Biochemist: The target is a bacterial DUF2750 domain-containing protein: MSLPKQAIDSIVKLSAKERLDYSIKTISGIETLYLLDGKDDWICLQDDEGKEYLMIFPESEFAELALQWNPQALRIDEMELENFLEDTVPLMSESNIRLAIFPIDEKTETIILDPIEFAKMINDYFYEWYGDEFDLPYLLER

The starting binder is an antibody Fv: VH: QVQLVQSGAEVKKPGSSVKVSCKASGGNFSRDFHHWVRQAPGQGLEWIGRILPITDFTNYNQKFKGRATITADKSTSTAYMELSSLRSEDTAVYYCARLVFEHGDLQYYWGQGTLVTVSS VL: QIQLTQSPSSLSASVGDRVTITCSASSSSIDFYWYQQKPGKAPKAWIYYSLFLASGVPSRFSGSGSGTDYTLTISSLQPEDFATYYCQQDDPKSMTFGGGTKVEIK

This is the structural model for those sequences.
Amino acid sequence: MSLPKQAIDSIVKLSAKERLDYSIKTISGIETLYLLDGKDDWICLQDDEGKEYLMIFPESEFAELALQWNPQALRIDEMELENFLEDTVPLMSESNIRLAIFPIDEKTETIILDPIEFAKMINDYFYEWYGDEFDLPYLLER
Amino acid sequence: QVQLVQSGAEVKKPGSSVKVSCKASGGNFSRDFHHWVRQAPGQGLEWIGRILPITDFTNYNQKFKGRATITADKSTSTAYMELSSLRSEDTAVYYCARLVFEHGDLQYYWGQGTLVTVSS
Amino acid sequence: QIQLTQSPSSLSASVGDRVTITCSASSSSIDFYWYQQKPGKAPKAWIYYSLFLASGVPSRFSGSGSGTDYTLTISSLQPEDFATYYCQQDDPKSMTFGGGTKVEIK
Repeated sequence: MSLPKQAIDSIVKLSAKERLDYSIKTISGIETLYLLDGKDDWICLQDDEGKEYLMIFPESEFAELALQWNPQALRIDEMELENFLEDTVPLMSESNIRLAIFPIDEKTETIILDPIEFAKMINDYFYEWYGDEFDLPYLLER
Repeated sequence: QVQLVQSGAEVKKPGSSVKVSCKASGGNFSRDFHHWVRQAPGQGLEWIGRILPITDFTNYNQKFKGRATITADKSTSTAYMELSSLRSEDTAVYYCARLVFEHGDLQYYWGQGTLVTVSS
Repeated sequence: QIQLTQSPSSLSASVGDRVTITCSASSSSIDFYWYQQKPGKAPKAWIYYSLFLASGVPSRFSGSGSGTDYTLTISSLQPEDFATYYCQQDDPKSMTFGGGTKVEIK
């Protein structure tokens, strides 16, 4: 049901780029990703300039670890990849909210992506590995 | 739980074809990649190709293009590899291998192997 | 097309020795695996994503990798570790194996 502790301990030691690559592969393979949910909205990180970053996780175990350093989070939200790509990505893009891919703590470098760039990475992965892709109009024309 | 059971050993003449089957259980057959790999006596592992059953998307090692055909039957959870125009150097143990996307079990599972002997 | 150069092709070592096997890839990827194969048996998954031990693999085994260079290390060689070890890497169009390293116990 869950990742063994040894696997969790090893995966959190990956570099930011390696965690991005792991996330693209894993999210594409299970077609599910995880968010932290608060009282009214999903939990975002905020930088010193007030810019918001939605955290996404490839496995529930990593989202669970993130609860420890996000006291405003109330639960983990499991989302189907298709729904994220069709509904959430355009919403985040319209709101100027970028994605923080698999953050592990407050200090360690994390890859930040434009939501549409993330969606393109997922579609490219599906095309290259699965011979398939999502029908996402925002990737064709902006 | 994840299990791959291959068809039995075969003896073939040069110029003929062989079709090896691999029945899978557990995991998600349609969404797992199914690979075929062979190992000639005393030699290393050589990838033949793969299929993703849900889309029938295939990729082949260039060495085997035109001779190897990989297919899948979702209704029986069985993958197949057919190799035509057999030569003596095609004598090998043929393995199916499957990547299973399960918690704590993200790894390839292998069938028991099928010995194919090509002799005149 | 990915090329994997595995070395050494064979080695002999004593029980208790530290053994290191290396594999150099033509491109970097986390889709990097190690297998153990004993004579007459199918390969067994040993290390996946270059780092993570498969279920049932003893803790004396470890994997590491940076960029294009990957290693499998046995910290204290045991008699049951006699086998051939293969590295393997995936890309969207192929699955590539290293040439193998046969480990023999003195």

Where do they meet?

Structural biologist: The structures and binding effects are all predictions, so they may be mistaken. Numbering is sequential along each chain; binder residues carry HC (heavy chain) or LC (light chain), and the rest belong to the target.

HC F33, HC R50, HC L52, HC F57, LC D90 and LC P92 gather around the target's helical aromatic pair, W129 and Y130. On another helix, K25 forms a salt bridge with LC D31 and a hydrogen bond with LC Y33. HC R31 pairs with E31, and HC H103 hydrogen-bonds to E59.

Biochemist: With that as the template, what does HC F57W do?

Structural biologist: It ranks lower. The phenylalanine rests against W129, Y130 and G131. A larger indole may not fit there, but the design has no reliable pose to check.

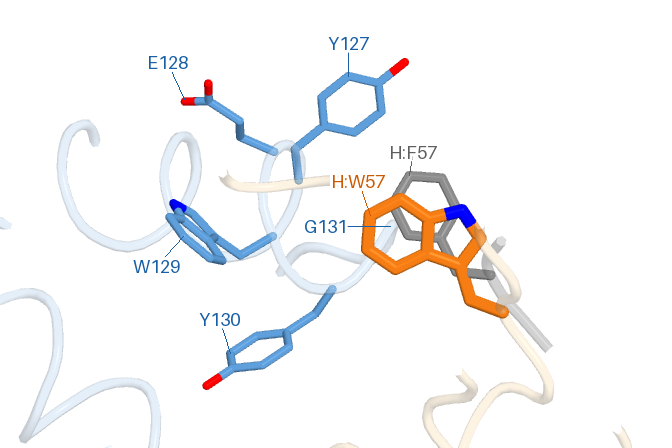
HC F57W beside target Y127 to G131, with the old side chain gray, the new one orange and target residues blue. Each close-up shows one of several predicted models, with close polar atoms joined by dashes; the text counts only contacts that most of the models share.

Biochemist: What about HC F33L + LC D90R?

Structural biologist: The pair is predicted to weaken binding. Both original residues contact W129, and HC F33 also meets Y130. Losing a ring or reversing a charge could disturb this patch, though neither new side chain can be placed with confidence.

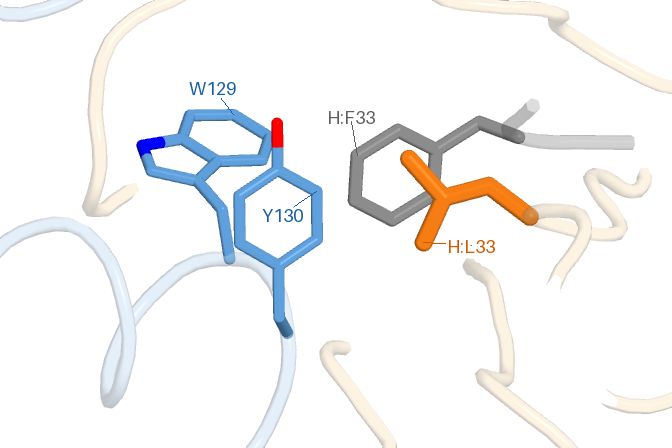
HC F33L with target W129 and Y130.

Biochemist: And LC K93T?

Structural biologist: This design ranks lower. The lysine has no stable target contact and the variant's pose is uncertain, so the contacts offer no explanation.

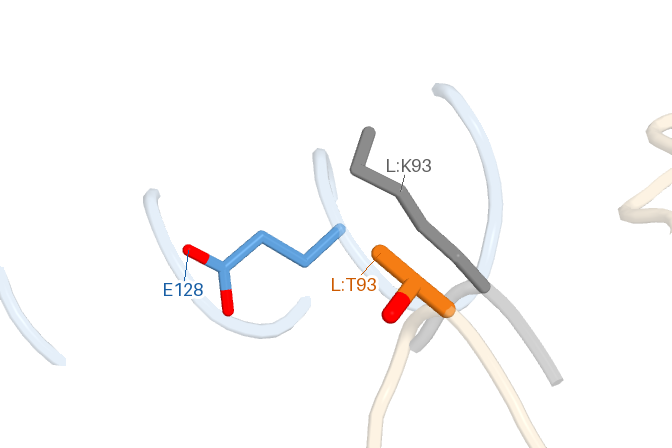
LC K93T with target E128.

Biochemist: How does LC Y49K + LC D91M fare?

Structural biologist: It ranks below the template. LC Y49 lies against Y22 and K25, while LC D91 only grazes W129. Replacing a ring with a positive charge beside K25 could be unfavorable, but with two substitutions and no dependable pose, that is conjecture.

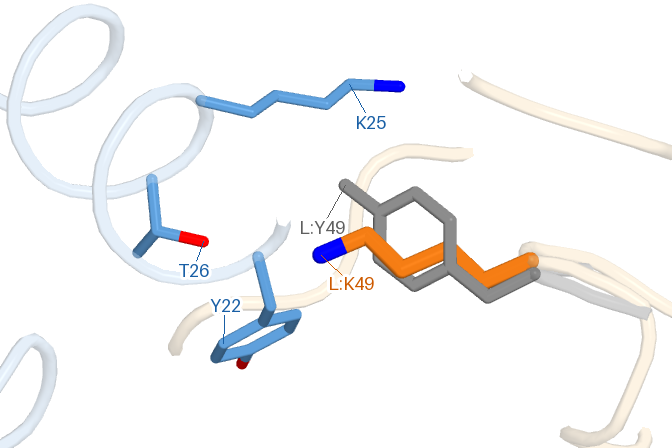
LC Y49K laid onto the template's pose, with target Y22, K25 and T26.

Biochemist: What happens with HC F33I + HC L106Q?

Structural biologist: That ranks far higher and becomes the template. HC I33 keeps the contact with Y130 but gives up W129. HC Q106 hydrogen-bonds to T26, where leucine made no lasting contact. Hydrogen bonds also appear between HC R50 and the W129 backbone, and between the HC G104 backbone and E59. An amide plausibly suits this polar spot, although either substitution could contribute.

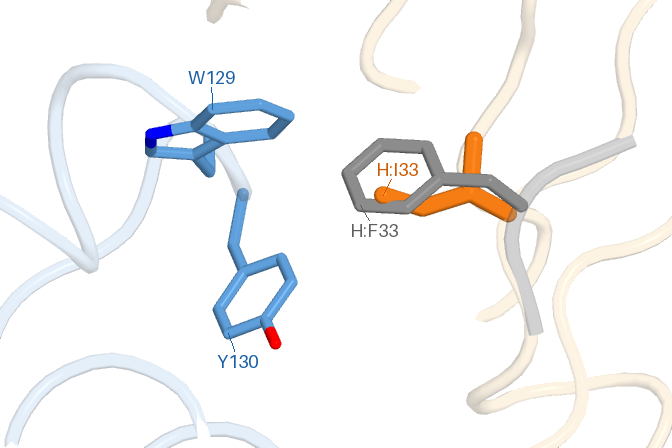
HC F33I with target W129 and Y130.

Biochemist: What does LC F52V do?

Structural biologist: It is predicted to strengthen binding greatly, and is carried forward. Valine touches A7 and I11, just as phenylalanine does in the template. Elsewhere, HC Q106 gains hydrogen bonds to Y22 and E59, while HC G104 loses its own to E59. Perhaps the smaller hydrophobic group lets the whole Fv settle better.

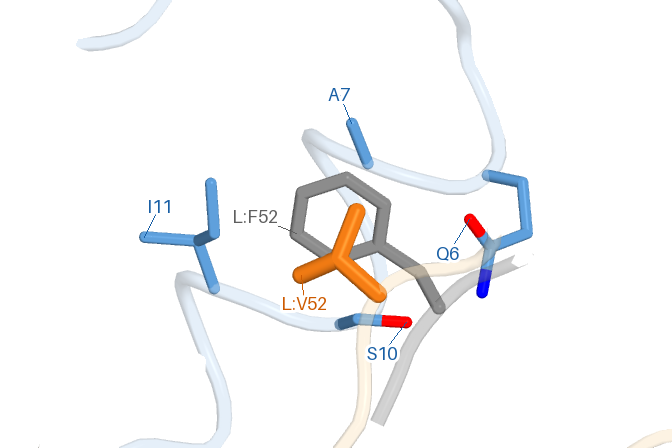
LC F52V with target Q6, A7, S10 and I11.

Biochemist: And LC S50I?

Structural biologist: The ranking hardly moves, so the template stays. Serine has no consistent contact, and isoleucine merely brushes E18, whose charged end offers a hydrocarbon little. HC H103 picks up T32 without evident benefit.

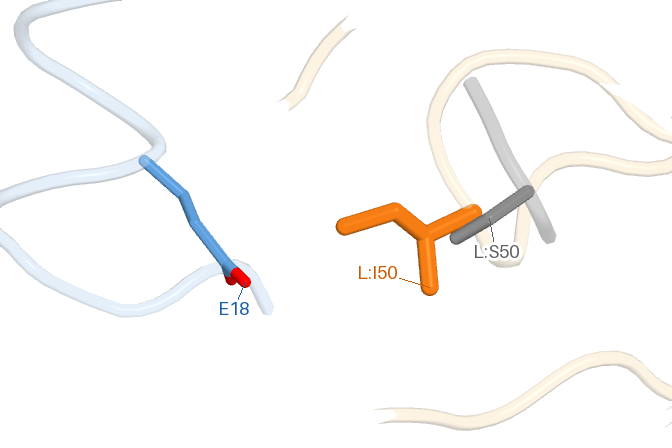
LC S50I with target E18.

Biochemist: How about HC T55N + HC L99F?

Structural biologist: This design ranks higher and is the new template. HC T55 hydrogen-bonds to the Y130 backbone, whereas asparagine reaches the backbone of both Y130 and G131. HC L99 scarcely reaches K25, but phenylalanine packs against it, presumably along the lysine's hydrocarbon stretch. Both changes look useful, and their shares cannot be separated.

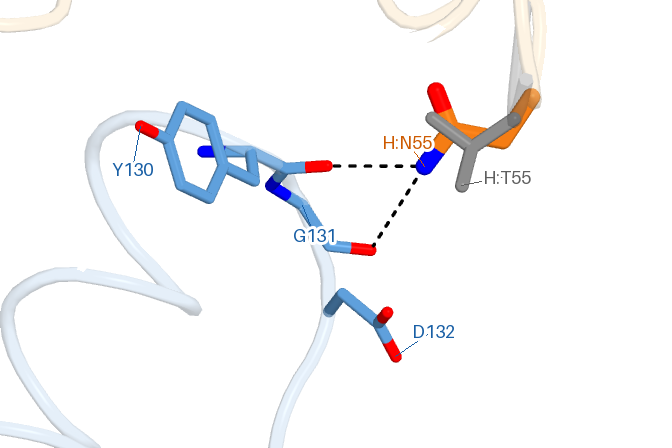
HC T55N with target Y130, G131 and D132.

Biochemist: What comes of LC D91A?

Structural biologist: Predicted binding is essentially unchanged, and it is not kept. Both residues only skim W129, which suggests the carboxylate contributes little.

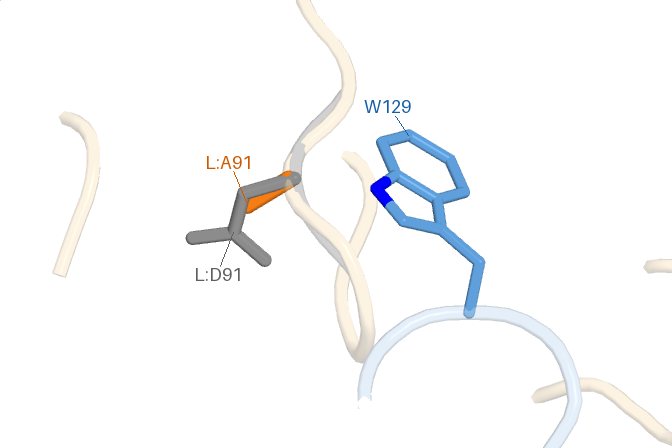
LC D91A with target W129.

Biochemist: And LC D91S + LC P92S?

Structural biologist: It ranks about level with the template, which stays. LC S91 remains at the fringe of W129, and LC S92 sits against E128 and W129 as proline does. HC H103 loses its hydrogen bond to E59 at no apparent cost.

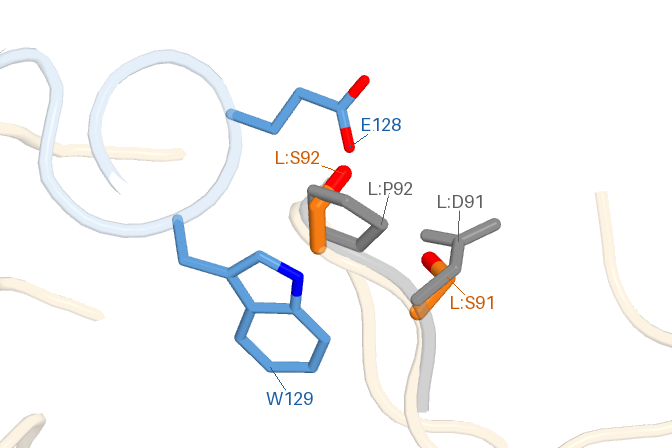
LC D91S + LC P92S with target E128 and W129.

Biochemist: What about HC N55S + LC P92N?

Structural biologist: Together they are predicted to weaken binding sharply. The shorter serine loses both backbone hydrogen bonds and hardly reaches Y130. LC N92 still meets E128 and W129, but LC D31 leaves W129 and LC Y33 loses its bond to K25. The missing hydrogen bonds are a likely cause, though neither substitution is isolated.

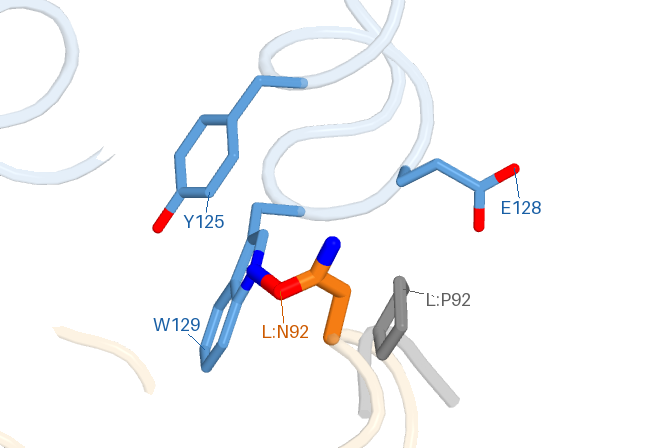
LC P92N with target Y125, E128 and W129.

Biochemist: How does HC I33F + HC L52V compare?

Structural biologist: It ranks about the same and is not adopted. The restored phenylalanine covers W129 as well as Y130, and valine keeps leucine's contact with Y130. HC R50 trades its backbone hydrogen bond for packing against W129, and HC R31 adds packing against E31. HC H103 loses its bond to E59, and LC D31 its contact with W129. Gains and losses may cancel.

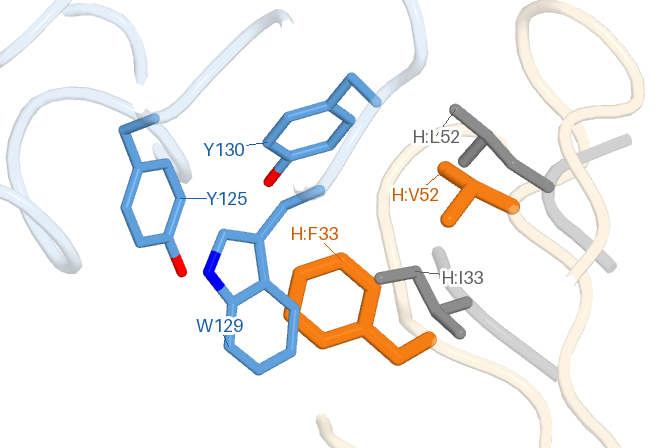
HC I33F + HC L52V with target Y125, W129 and Y130.

Biochemist: What does HC H103R do?

Structural biologist: It leaves predicted binding much as it was, and histidine stays. Hydrogen bonds to E59 and E61 give way to glancing contacts with M1, Y34 and E59, so those bonds appear dispensable.

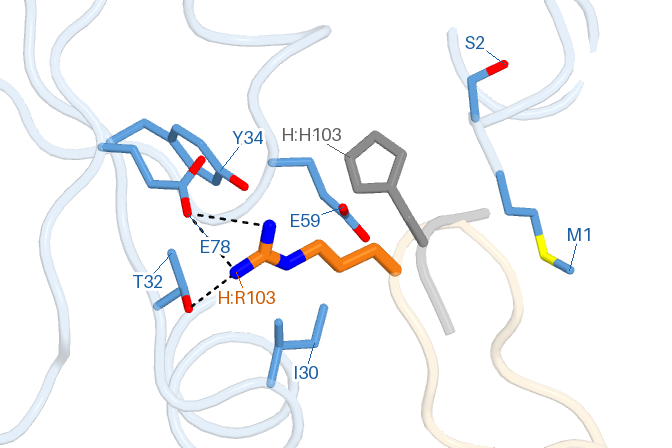
HC H103R with target residues including M1, Y34 and E59.

Biochemist: And HC R50V + HC F101R?

Structural biologist: That design ranks far lower. HC F101 lies against K25 and G29; arginine there forms a salt bridge with E31 and hydrogen bonds to Y130 and the S28 and G29 backbone. HC R31 and HC Q106 gain contacts too. However, HC V50 loses arginine's bond to the W129 backbone, and HC F57 comes away from W129, Y130 and G131. Disrupting that patch may outweigh the additions.

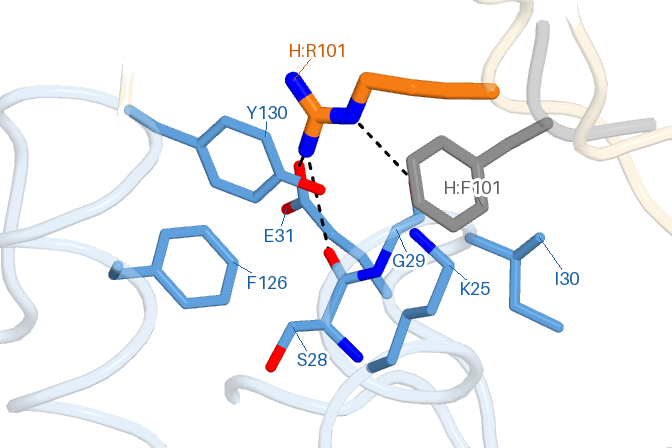
HC F101R with target residues including K25, S28, G29, E31 and Y130.

Biochemist: What happens with HC R50I?

Structural biologist: It is predicted to weaken binding. Isoleucine cannot supply arginine's hydrogen bond and only grazes W129. HC I33 shifts from Y130 to W129, which HC L52 also picks up, while HC F57 loses both. Since HC F57 loses packing in both designs that replace HC R50, the arginine probably helps organize this patch.

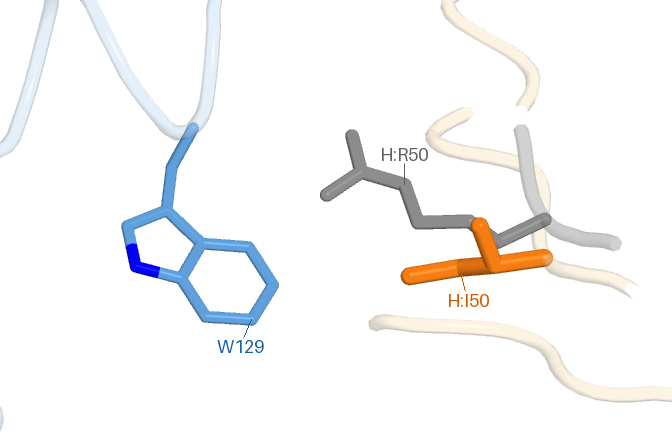
HC R50I with target W129.

Biochemist: How about LC P92S alone?

Structural biologist: The rank is effectively unchanged, and the template stands. Serine preserves the contacts with E128 and W129, so proline's ring seems unnecessary. HC H103 swaps its E59 bond for contact with M1, and LC D31 leaves W129.

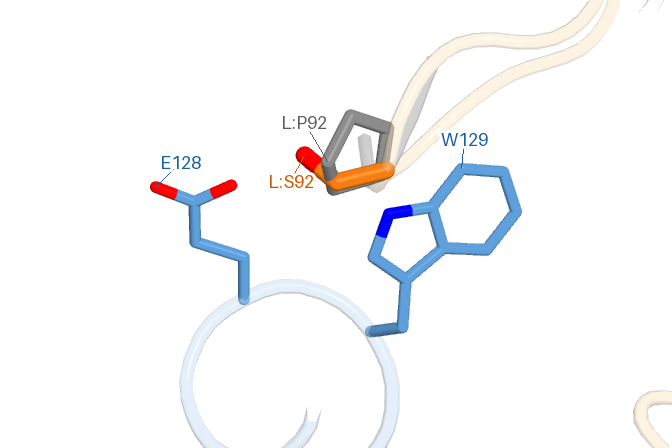
LC P92S with target E128 and W129.

Biochemist: Which design is best overall?

Structural biologist: The template carrying HC F33I + HC T55N + HC L99F + HC L106Q + LC F52V. It ranks far higher than the start, with a confidently predicted interface: VH: QVQLVQSGAEVKKPGSSVKVSCKASGGNFSRDIHHWVRQAPGQGLEWIGRILPINDFTNYNQKFKGRATITADKSTSTAYMELSSLRSEDTAVYYCARFVFEHGDQQYYWGQGTLVTVSS VL: QIQLTQSPSSLSASVGDRVTITCSASSSSIDFYWYQQKPGKAPKAWIYYSLVLASGVPSRFSGSGSGTDYTLTISSLQPEDFATYYCQQDDPKSMTFGGGTKVEIK

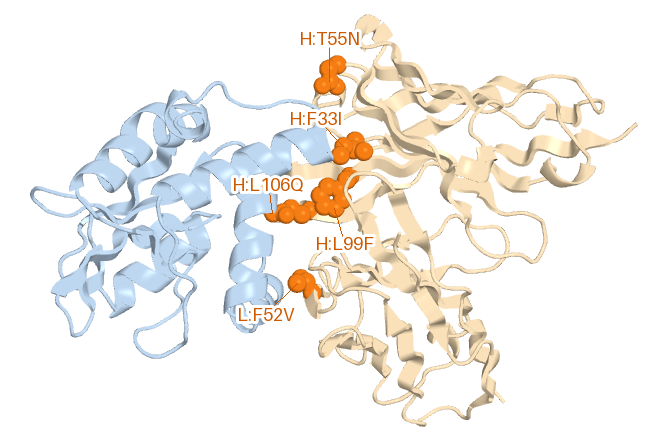
The final complex, with the target pale blue, the binder pale orange and side chains that differ from the start as orange spheres.

Biochemist: So what does this target want from a binder?

Structural biologist: Around W129 to G131, the predictions favor hydrophobic packing from HC I33, HC L52 and HC F57, with HC R50 and HC N55 long and polar enough to bond to the backbone. Around K25, they favor the acidic LC D31 among the aromatics LC Y33, LC Y49, HC F99 and HC F101. They also favor an amide, HC Q106, reaching Y22, T26 and E59, and the compact LC V52 against A7 and I11. Several of these preferences rest on paired substitutions or contacts alone.

LC S50, LC D91 and HC H103 tolerate some change, and LC P92 accepts serine. The predictions argue against aliphatic replacements for HC R50, tryptophan for HC F57 and threonine for LC K93. Less certainly, since each comes paired, they discourage shortening HC N55 or putting positive charges in place of LC Y49 and LC D90.